Nanobody variants against a bacterial DUF4242 protein

The target was a bacterial protein containing a DUF4242 domain. Its binding site was made mostly of loops rich in glycine and proline, flanked by a strand and the face of a helix.

Target sequence: MKTIQIILVLIVFTMHYTQAQQKNQSAIKNNDSMKTYVIERIIPGAGNLTPEQLKAISQTSCTVLKEMGPRISWQHSYVTGDKVYCVYKAENKETIDEHAKKGGFPANSVNEVATIISPVTAEQ

Starting nanobody: EVQLVESGGGLVQPGRSLTLSCAASGFTVSNNNMGWYRQAPGKQRELVAAIGKDDIEYADSVKGRFTISRDNAKNSIYLQMNSLRPEDTALYYCAAFLFRSMGVYWGQGTQVTVSS

Modelled complex:
Amino acid sequence: MKTIQIILVLIVFTMHYTQAQQKNQSAIKNNDSMKTYVIERIIPGAGNLTPEQLKAISQTSCTVLKEMGPRISWQHSYVTGDKVYCVYKAENKETIDEHAKKGGFPANSVNEVATIISPVTAEQ
Amino acid sequence: EVQLVESGGGLVQPGRSLTLSCAASGFTVSNNNMGWYRQAPGKQRELVAAIGKDDIEYADSVKGRFTISRDNAKNSIYLQMNSLRPEDTALYYCAAFLFRSMGVYWGQGTQVTVSS
């Protein structure tokens, strides 16, 4: 049945192509122009924050994100000894700065991600 | 209003000691993370020592020489600096991370110069 094989190939290509097309349509609305940023935040004692404190910090960030809408999306953060490295998707650097200002978070550097590499990259 | 006021900096000879003080107002030092940072001319600000509720962290370059402490009655933190070296020359800043406001606050700094 050529139709099933075409559907499976189209599903894989349309999952990738539709993901790209949905990102394009969504980026016109919320994600198509979205860029990935790494934000360095100097926070004294960050590595010794308790799970309860980390939860409260995360809730504050999420409250600000809801107020700002779909033009900004928090992915995850790495908490180190005295720094937090946050990974966000946002329209531009100014949107990242707005989030930091509204939440009271430091944004000591804001760097747009050019690309992501991994061990898989070594095998491509 | 949150304020941090550093004091105790000065010119000292290598091998000597100095104590920095940071008086806090507008929050309590016991409930928040505090730290000492330093910045030499043309360099990035770097951690020296941090004190949380139960934990203390030191930069490797100062371990065994510097001691951070907190005095809750005076709402202050201190940095005892022993065996000072020329490379400890910097502007020293007190910093606070206030969990409720999610803000990081800095003092204006106090200069430490270690020179023969």

All structures and binding effects described here were computed, not measured in a laboratory. Residues are numbered sequentially along each chain, without an antibody numbering scheme.

At the start, the nanobody's third binding loop, CDR3, laid Phe97, Phe99, Met102 and Val104 across a largely hydrophobic target patch that included Ile43, Leu49, Ile57 and Phe105. Its framework residues Tyr37, Leu47 and Trp106 covered the area around target Ile42 and Asp82. Each step modified the working design, meaning the best variant up to that point.

The first step put glutamine in place of Glu57, in CDR2, and the model suggested that this left affinity higher than before. Glutamate had made no lasting contact, whereas glutamine rested against target Gly81 and hydrogen-bonded to its backbone. An amide can donate a hydrogen bond, and shedding a negative charge near target Asp82 may also have helped. Gln57 joined the working design.

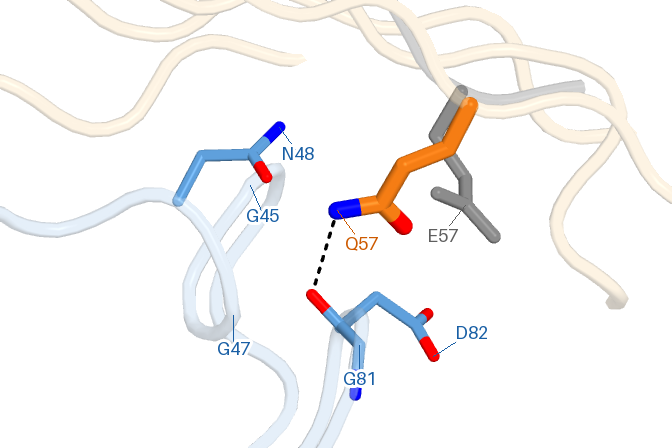
Glutamine (orange) in place of Glu57 (gray), with target residues including Gly81 and Asp82 in blue. Only one of the repeated predictions is pictured each time, with dashes for its possible hydrogen bonds; some don't hold up in repeat predictions, and the text doesn't count them.

With alanine in place of Gln57 and isoleucine in place of Ala96, the complex was predicted to form much less readily. No reliable binding pose emerged. Alanine could not supply the amide that had met target Gly81, and isoleucine added bulk at a CDR3 position that had only grazed target Pro44. Either could have been responsible, and neither was kept.

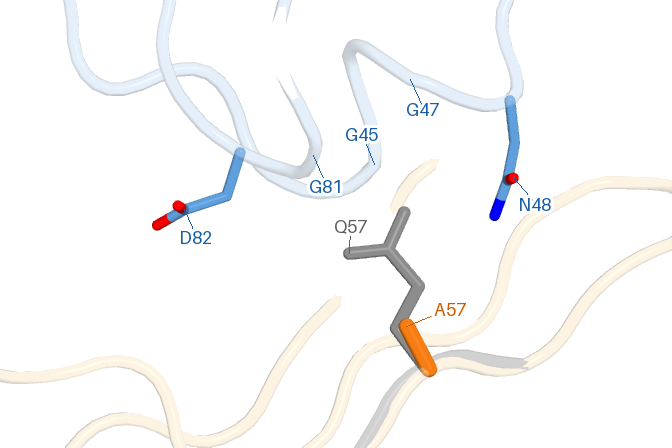
Alanine in place of Gln57, overlaid on the earlier pose, with target Gly81 and Asp82.

For the variant with phenylalanine in place of Ile56 and arginine in place of Phe97, expected binding was far weaker than the working design's. Ile56, in CDR2, had only brushed target Asn48, but Phe97 had sat against target Ile43, Leu49 and Ile57. A charge would plausibly be unwelcome among those hydrophobic side chains, though the pose was uncertain and the two effects could not be separated.

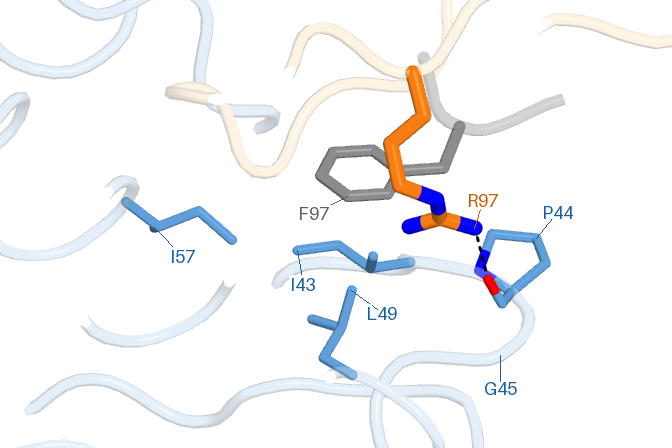
Arginine in place of Phe97, with target Ile43, Leu49 and Ile57.

Next came tyrosine in place of Val104, and predicted affinity worsened sharply. This CDR3 valine had nestled against target Ile43, Pro44 and Pro106. With tyrosine the nanobody could not be placed confidently, suggesting that the space was too tight for an aromatic ring.

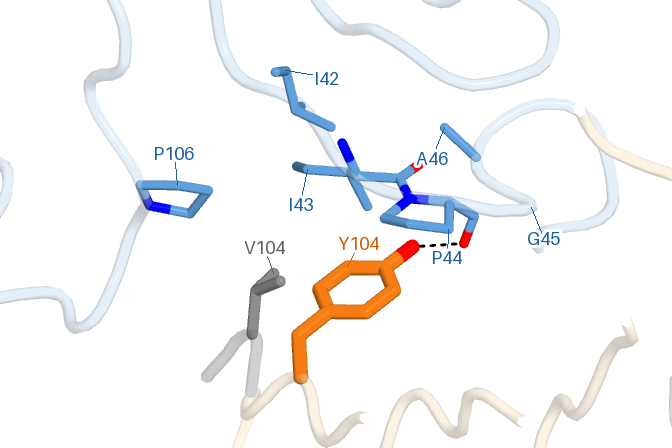
Tyrosine in place of Val104, with target Ile42, Ile43, Pro44 and Pro106.

The model suggested that tryptophan in place of Met34, together with lysine in place of Gln57, left affinity much lower, with no dependable pose. Met34, in CDR1, had hardly reached target Pro44, so a large ring there may have disturbed the nanobody's own packing. Lysine, meanwhile, replaced the neutral amide beside target Gly81 with a positive charge.

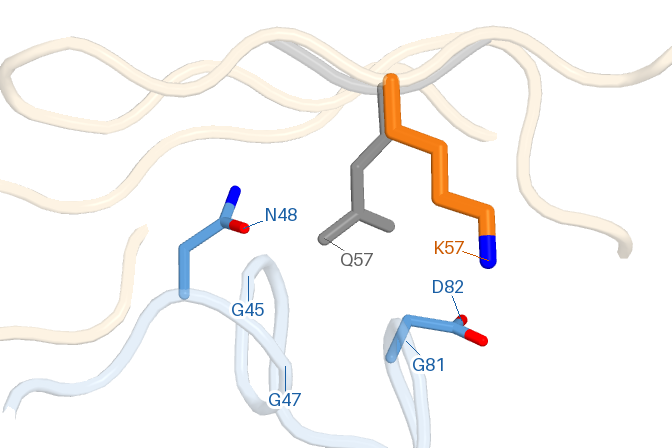
Lysine in place of Gln57, overlaid on the earlier pose, with target Gly81 and Asp82.

With serine in place of both Asp55 and Val104, the modelled complex formed about as readily as before. In CDR2, Ser55 hydrogen-bonded to target Asn48, where aspartate had simply leaned on it. Ser104 traded valine's hydrophobic contacts for a hydrogen bond to the backbone of target Ile42. Gains and losses may have cancelled, and the working design stayed unchanged.

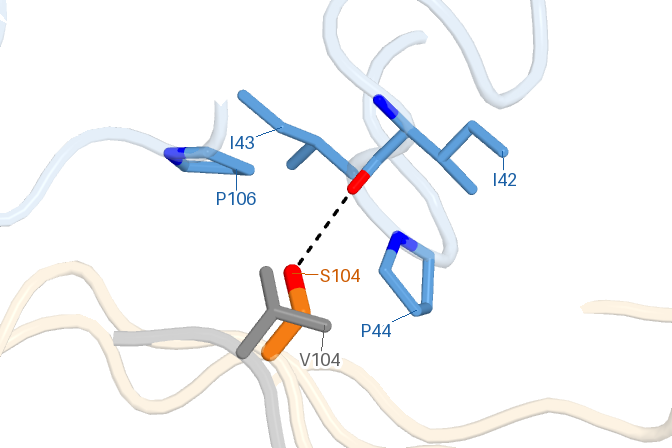
Serine in place of Val104, with target Ile42, Ile43, Pro44 and Pro106.

For glycine in place of Met102, binding was expected to be far weaker than the working design's. Methionine had stretched from CDR3 across target Ile57, Thr60 and Phe105, and without it there was no convincing pose. Removing the side chain probably left that patch uncovered, and glycine may also have loosened the loop.

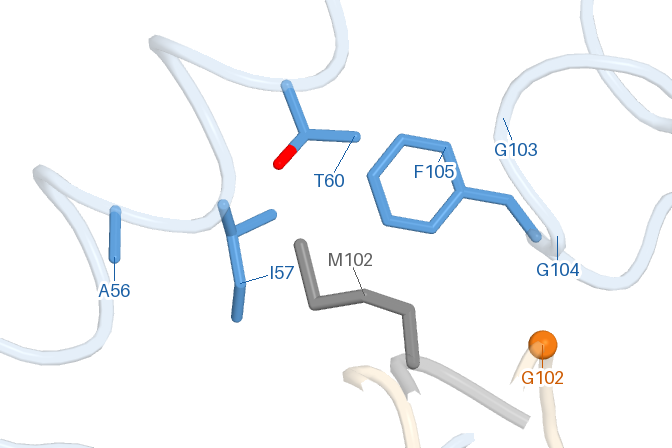
Glycine in place of Met102, overlaid on the earlier pose, with target Ile57, Thr60 and Phe105.

The next step paired glutamine in place of Ala50 with tyrosine in place of Val104. Predicted affinity fell steeply, and the binding geometry was unresolved. Tyrosine had already been damaging alone, presumably by crowding target Pro44 and Pro106. The result therefore said little about position 50, a CDR2 site at the fringe of target Gly45.

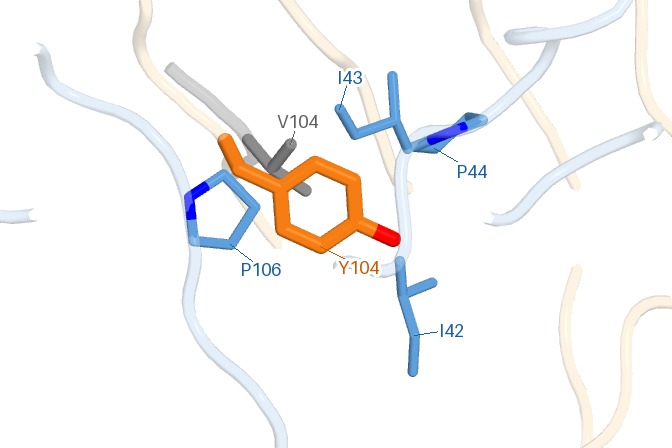
Tyrosine in place of Val104, overlaid on the earlier pose, with target Ile42, Ile43, Pro44 and Pro106.

The model suggested that lysine in place of Gln57, this time alone, left affinity far lower. Glutamine's hydrogen bond to target Gly81 gave way to an uncertain pose. A positive charge might have seemed attractive near target Asp82, but this spot apparently suited a neutral amide better than either lysine or glutamate.

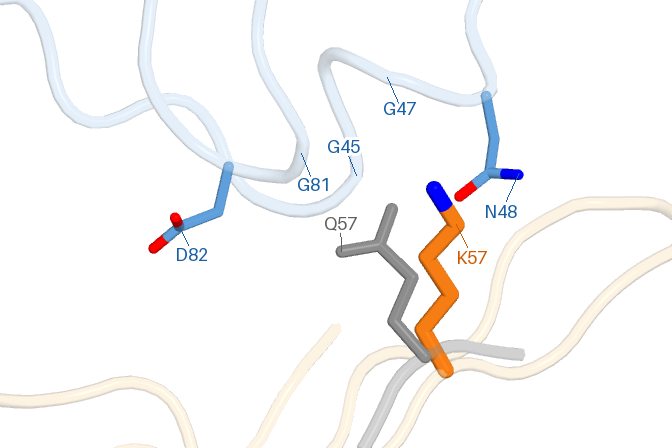
Lysine in place of Gln57, with target Asn48, Gly81 and Asp82.

With tryptophan in place of Asn33 and phenylalanine in place of Ala95, the complex was predicted to form much less readily. Asn33, in CDR1, had hydrogen-bonded to the backbone of target Pro44 and Gly45, while Ala95, in CDR3, had skimmed that proline. No clear pose emerged, perhaps because the rings crowded the target loop or because asparagine's bonds were gone.

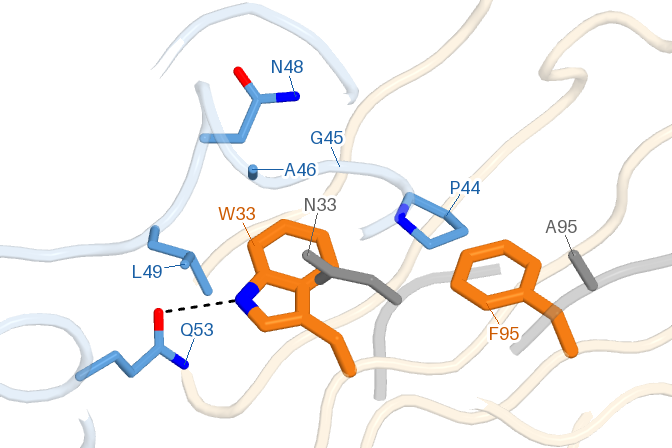
Tryptophan in place of Asn33 and phenylalanine in place of Ala95, with target Pro44 and Gly45.

For threonine in place of Val104, expected binding was far stronger than the working design's. Threonine retained the contact with target Pro106 and hydrogen-bonded to the backbone of target Ile42, while giving up packing on Ile43 and Pro44. It seemed to unite serine's hydroxyl with valine's compact, branched shape. Thr104 was carried forward.

Other contacts shifted too. The nanobody's Phe99 reached target Leu49 as Phe97 left it, and Met102 picked up target Ala56. Its Asn33 and Gln57 stopped packing against target Gly45 and Gly81, respectively.

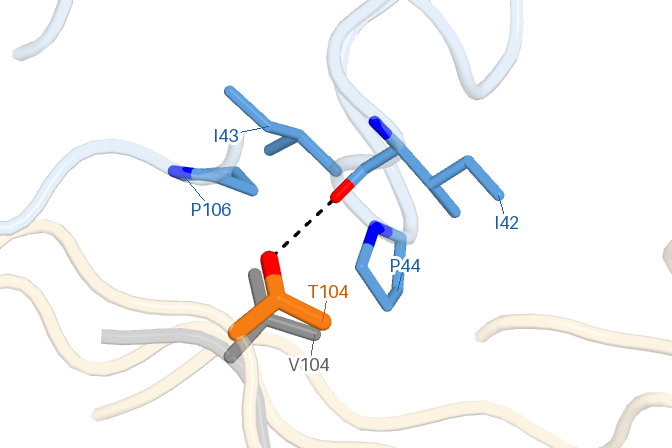
Threonine in place of Val104, with target Ile42, Ile43, Pro44 and Pro106.

Histidine then went in place of both Asp55 and Phe97. Predicted affinity worsened greatly, leaving no trustworthy pose. Asp55 had lain against target Asn48, and Phe97 against target Ile43 and Ile57. A smaller, more polar ring could be a poor match for those isoleucines, although the substitution at 55 may have contributed.

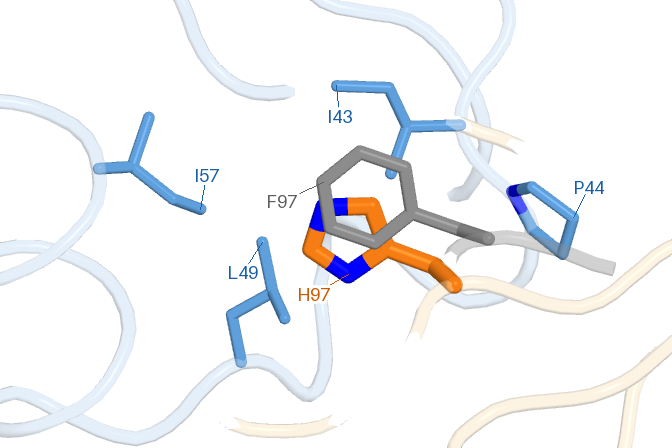
Histidine in place of Phe97, with target Ile43, Pro44, Leu49 and Ile57.

The model suggested that tryptophan in place of Phe97, with phenylalanine in place of Ser101, left affinity much lower. Tryptophan still met target Ile43 and Ile57, and position 101 remained at the edge of target Gly103 and Gly104. Nearby in CDR3, Phe99 moved from target Leu49 to Ala56. These modest changes did not explain so large a loss.

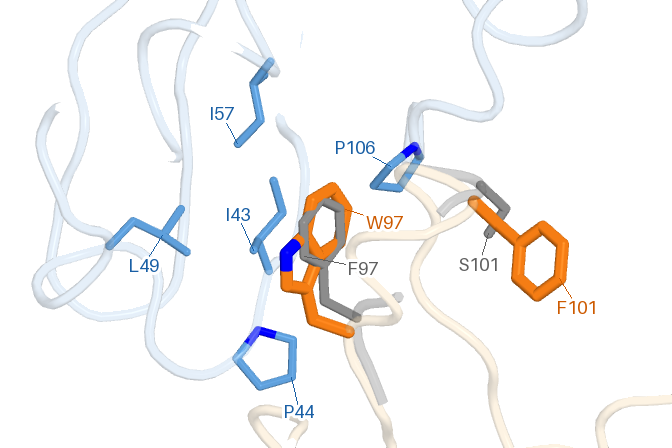
Tryptophan in place of Phe97 and phenylalanine in place of Ser101, with target Ile43, Leu49 and Ile57.

With lysine in place of Asp55, the modelled complex formed less readily. Both side chains rested on target Asn48, so the contacts offered no reason for the cost of reversing the charge. The working design kept its aspartate.

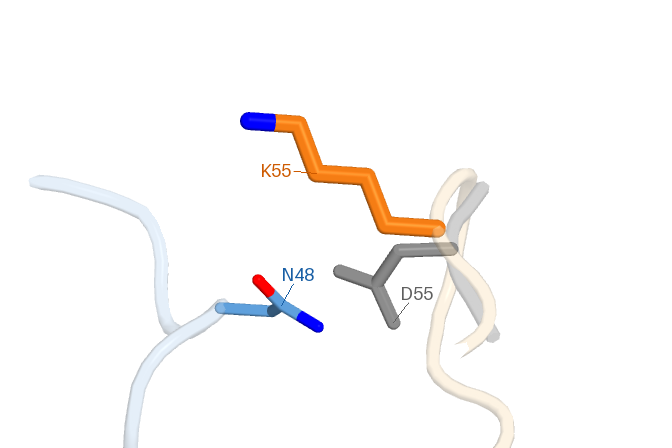
Lysine in place of Asp55, with target Asn48.

For alanine in place of Gly35 and lysine in place of Phe99, binding was expected to be far weaker, and the pose was unreliable. Phe99 had covered target Leu49 and Gln53 with a flat, nonpolar face that lysine lacks. Gly35, in CDR1, had lightly touched target Pro44, where even an added methyl group might have been awkward. Neither effect was isolated.

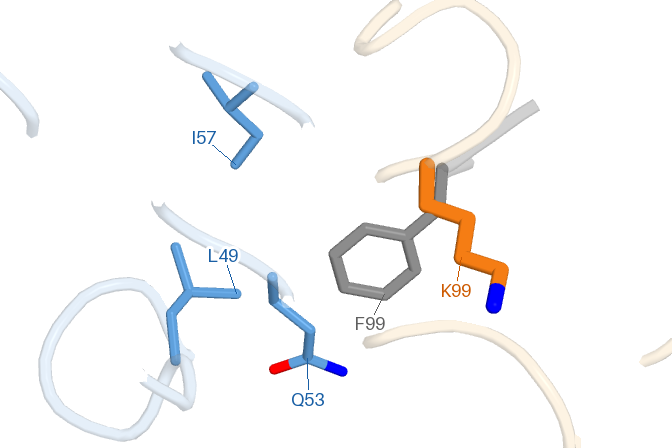
Lysine in place of Phe99, overlaid on the earlier pose, with target Leu49, Gln53 and Ile57.

Another step combined alanine in place of Gly52 with lysine in place of Asp55, and predicted affinity improved. Ala52 just reached target Asn48, where glycine had made no stable contact, and Lys55 lay against that residue as aspartate had. Since lysine alone had been unfavorable, alanine made the difference in this pairing, perhaps by stiffening CDR2. Alanine was not tried alone, and both substitutions were kept.

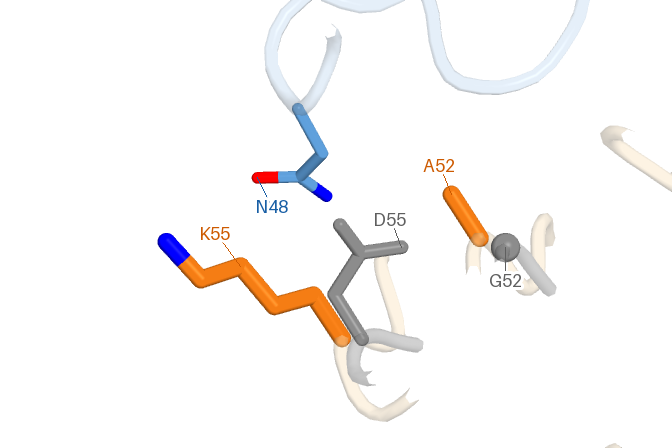
Alanine in place of Gly52 and lysine in place of Asp55, with target Asn48.

The model suggested that tryptophan in place of Ala96 left affinity far lower, without a well-defined pose. Alanine had made only glancing contact with target Pro44. A bulky ring at the base of CDR3 may have distorted the loop, which would also fit the earlier variant carrying isoleucine there.

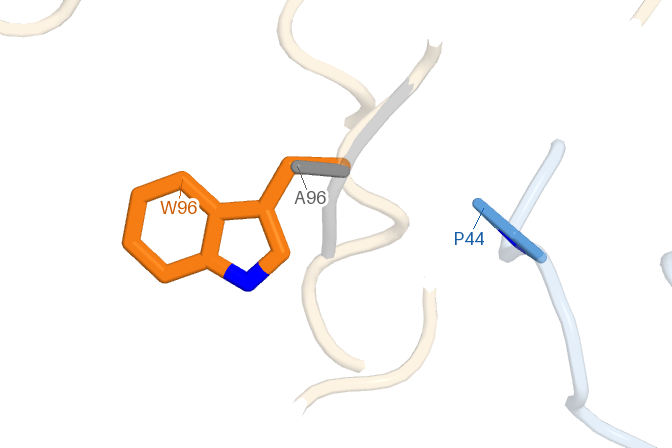
Tryptophan in place of Ala96, overlaid on the earlier pose, with target Pro44.

The best design in the series carried Ala52, Lys55, Gln57 and Thr104. It had a confidently modelled interface and was predicted to bind far better than the starting nanobody.

Final sequence: EVQLVESGGGLVQPGRSLTLSCAASGFTVSNNNMGWYRQAPGKQRELVAAIAKDKIQYADSVKGRFTISRDNAKNSIYLQMNSLRPEDTALYYCAAFLFRSMGTYWGQGTQVTVSS

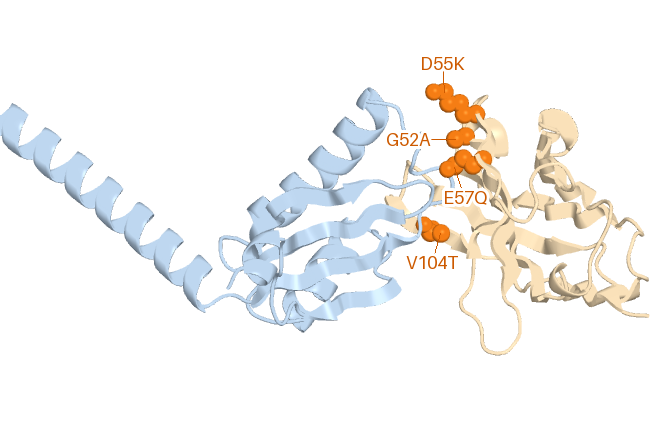
The whole final complex, with the target in pale blue, the nanobody in pale orange and the side chains that differ from the start as orange spheres.

Against this target, the predictions favored a hydrophobic CDR3 center: Phe97 on target Ile43, Pro44 and Ile57, Phe99 on target Leu49 and Gln53, and Met102 between the target's helix and its Phe105. The nanobody's Tyr37, Leu47 and Trp106 completed the surface around target Ile42 and Asp82, although they were never varied.

Around that center, the predictions favored neutral polar side chains that could bond to the target's backbone: Thr104 to target Ile42, Gln57 to target Gly81 and Asn33 to target Pro44. Beside target Asn48, the nanobody's Lys55 was favored only in company with Ala52.

The clearest things to avoid in the binder were tyrosine at 104, lysine at 57, glycine at 102 and tryptophan at 96. Paired substitutions also argued, less directly, against replacing Phe97 or Phe99 and against enlarging the nanobody residues that bordered target Pro44.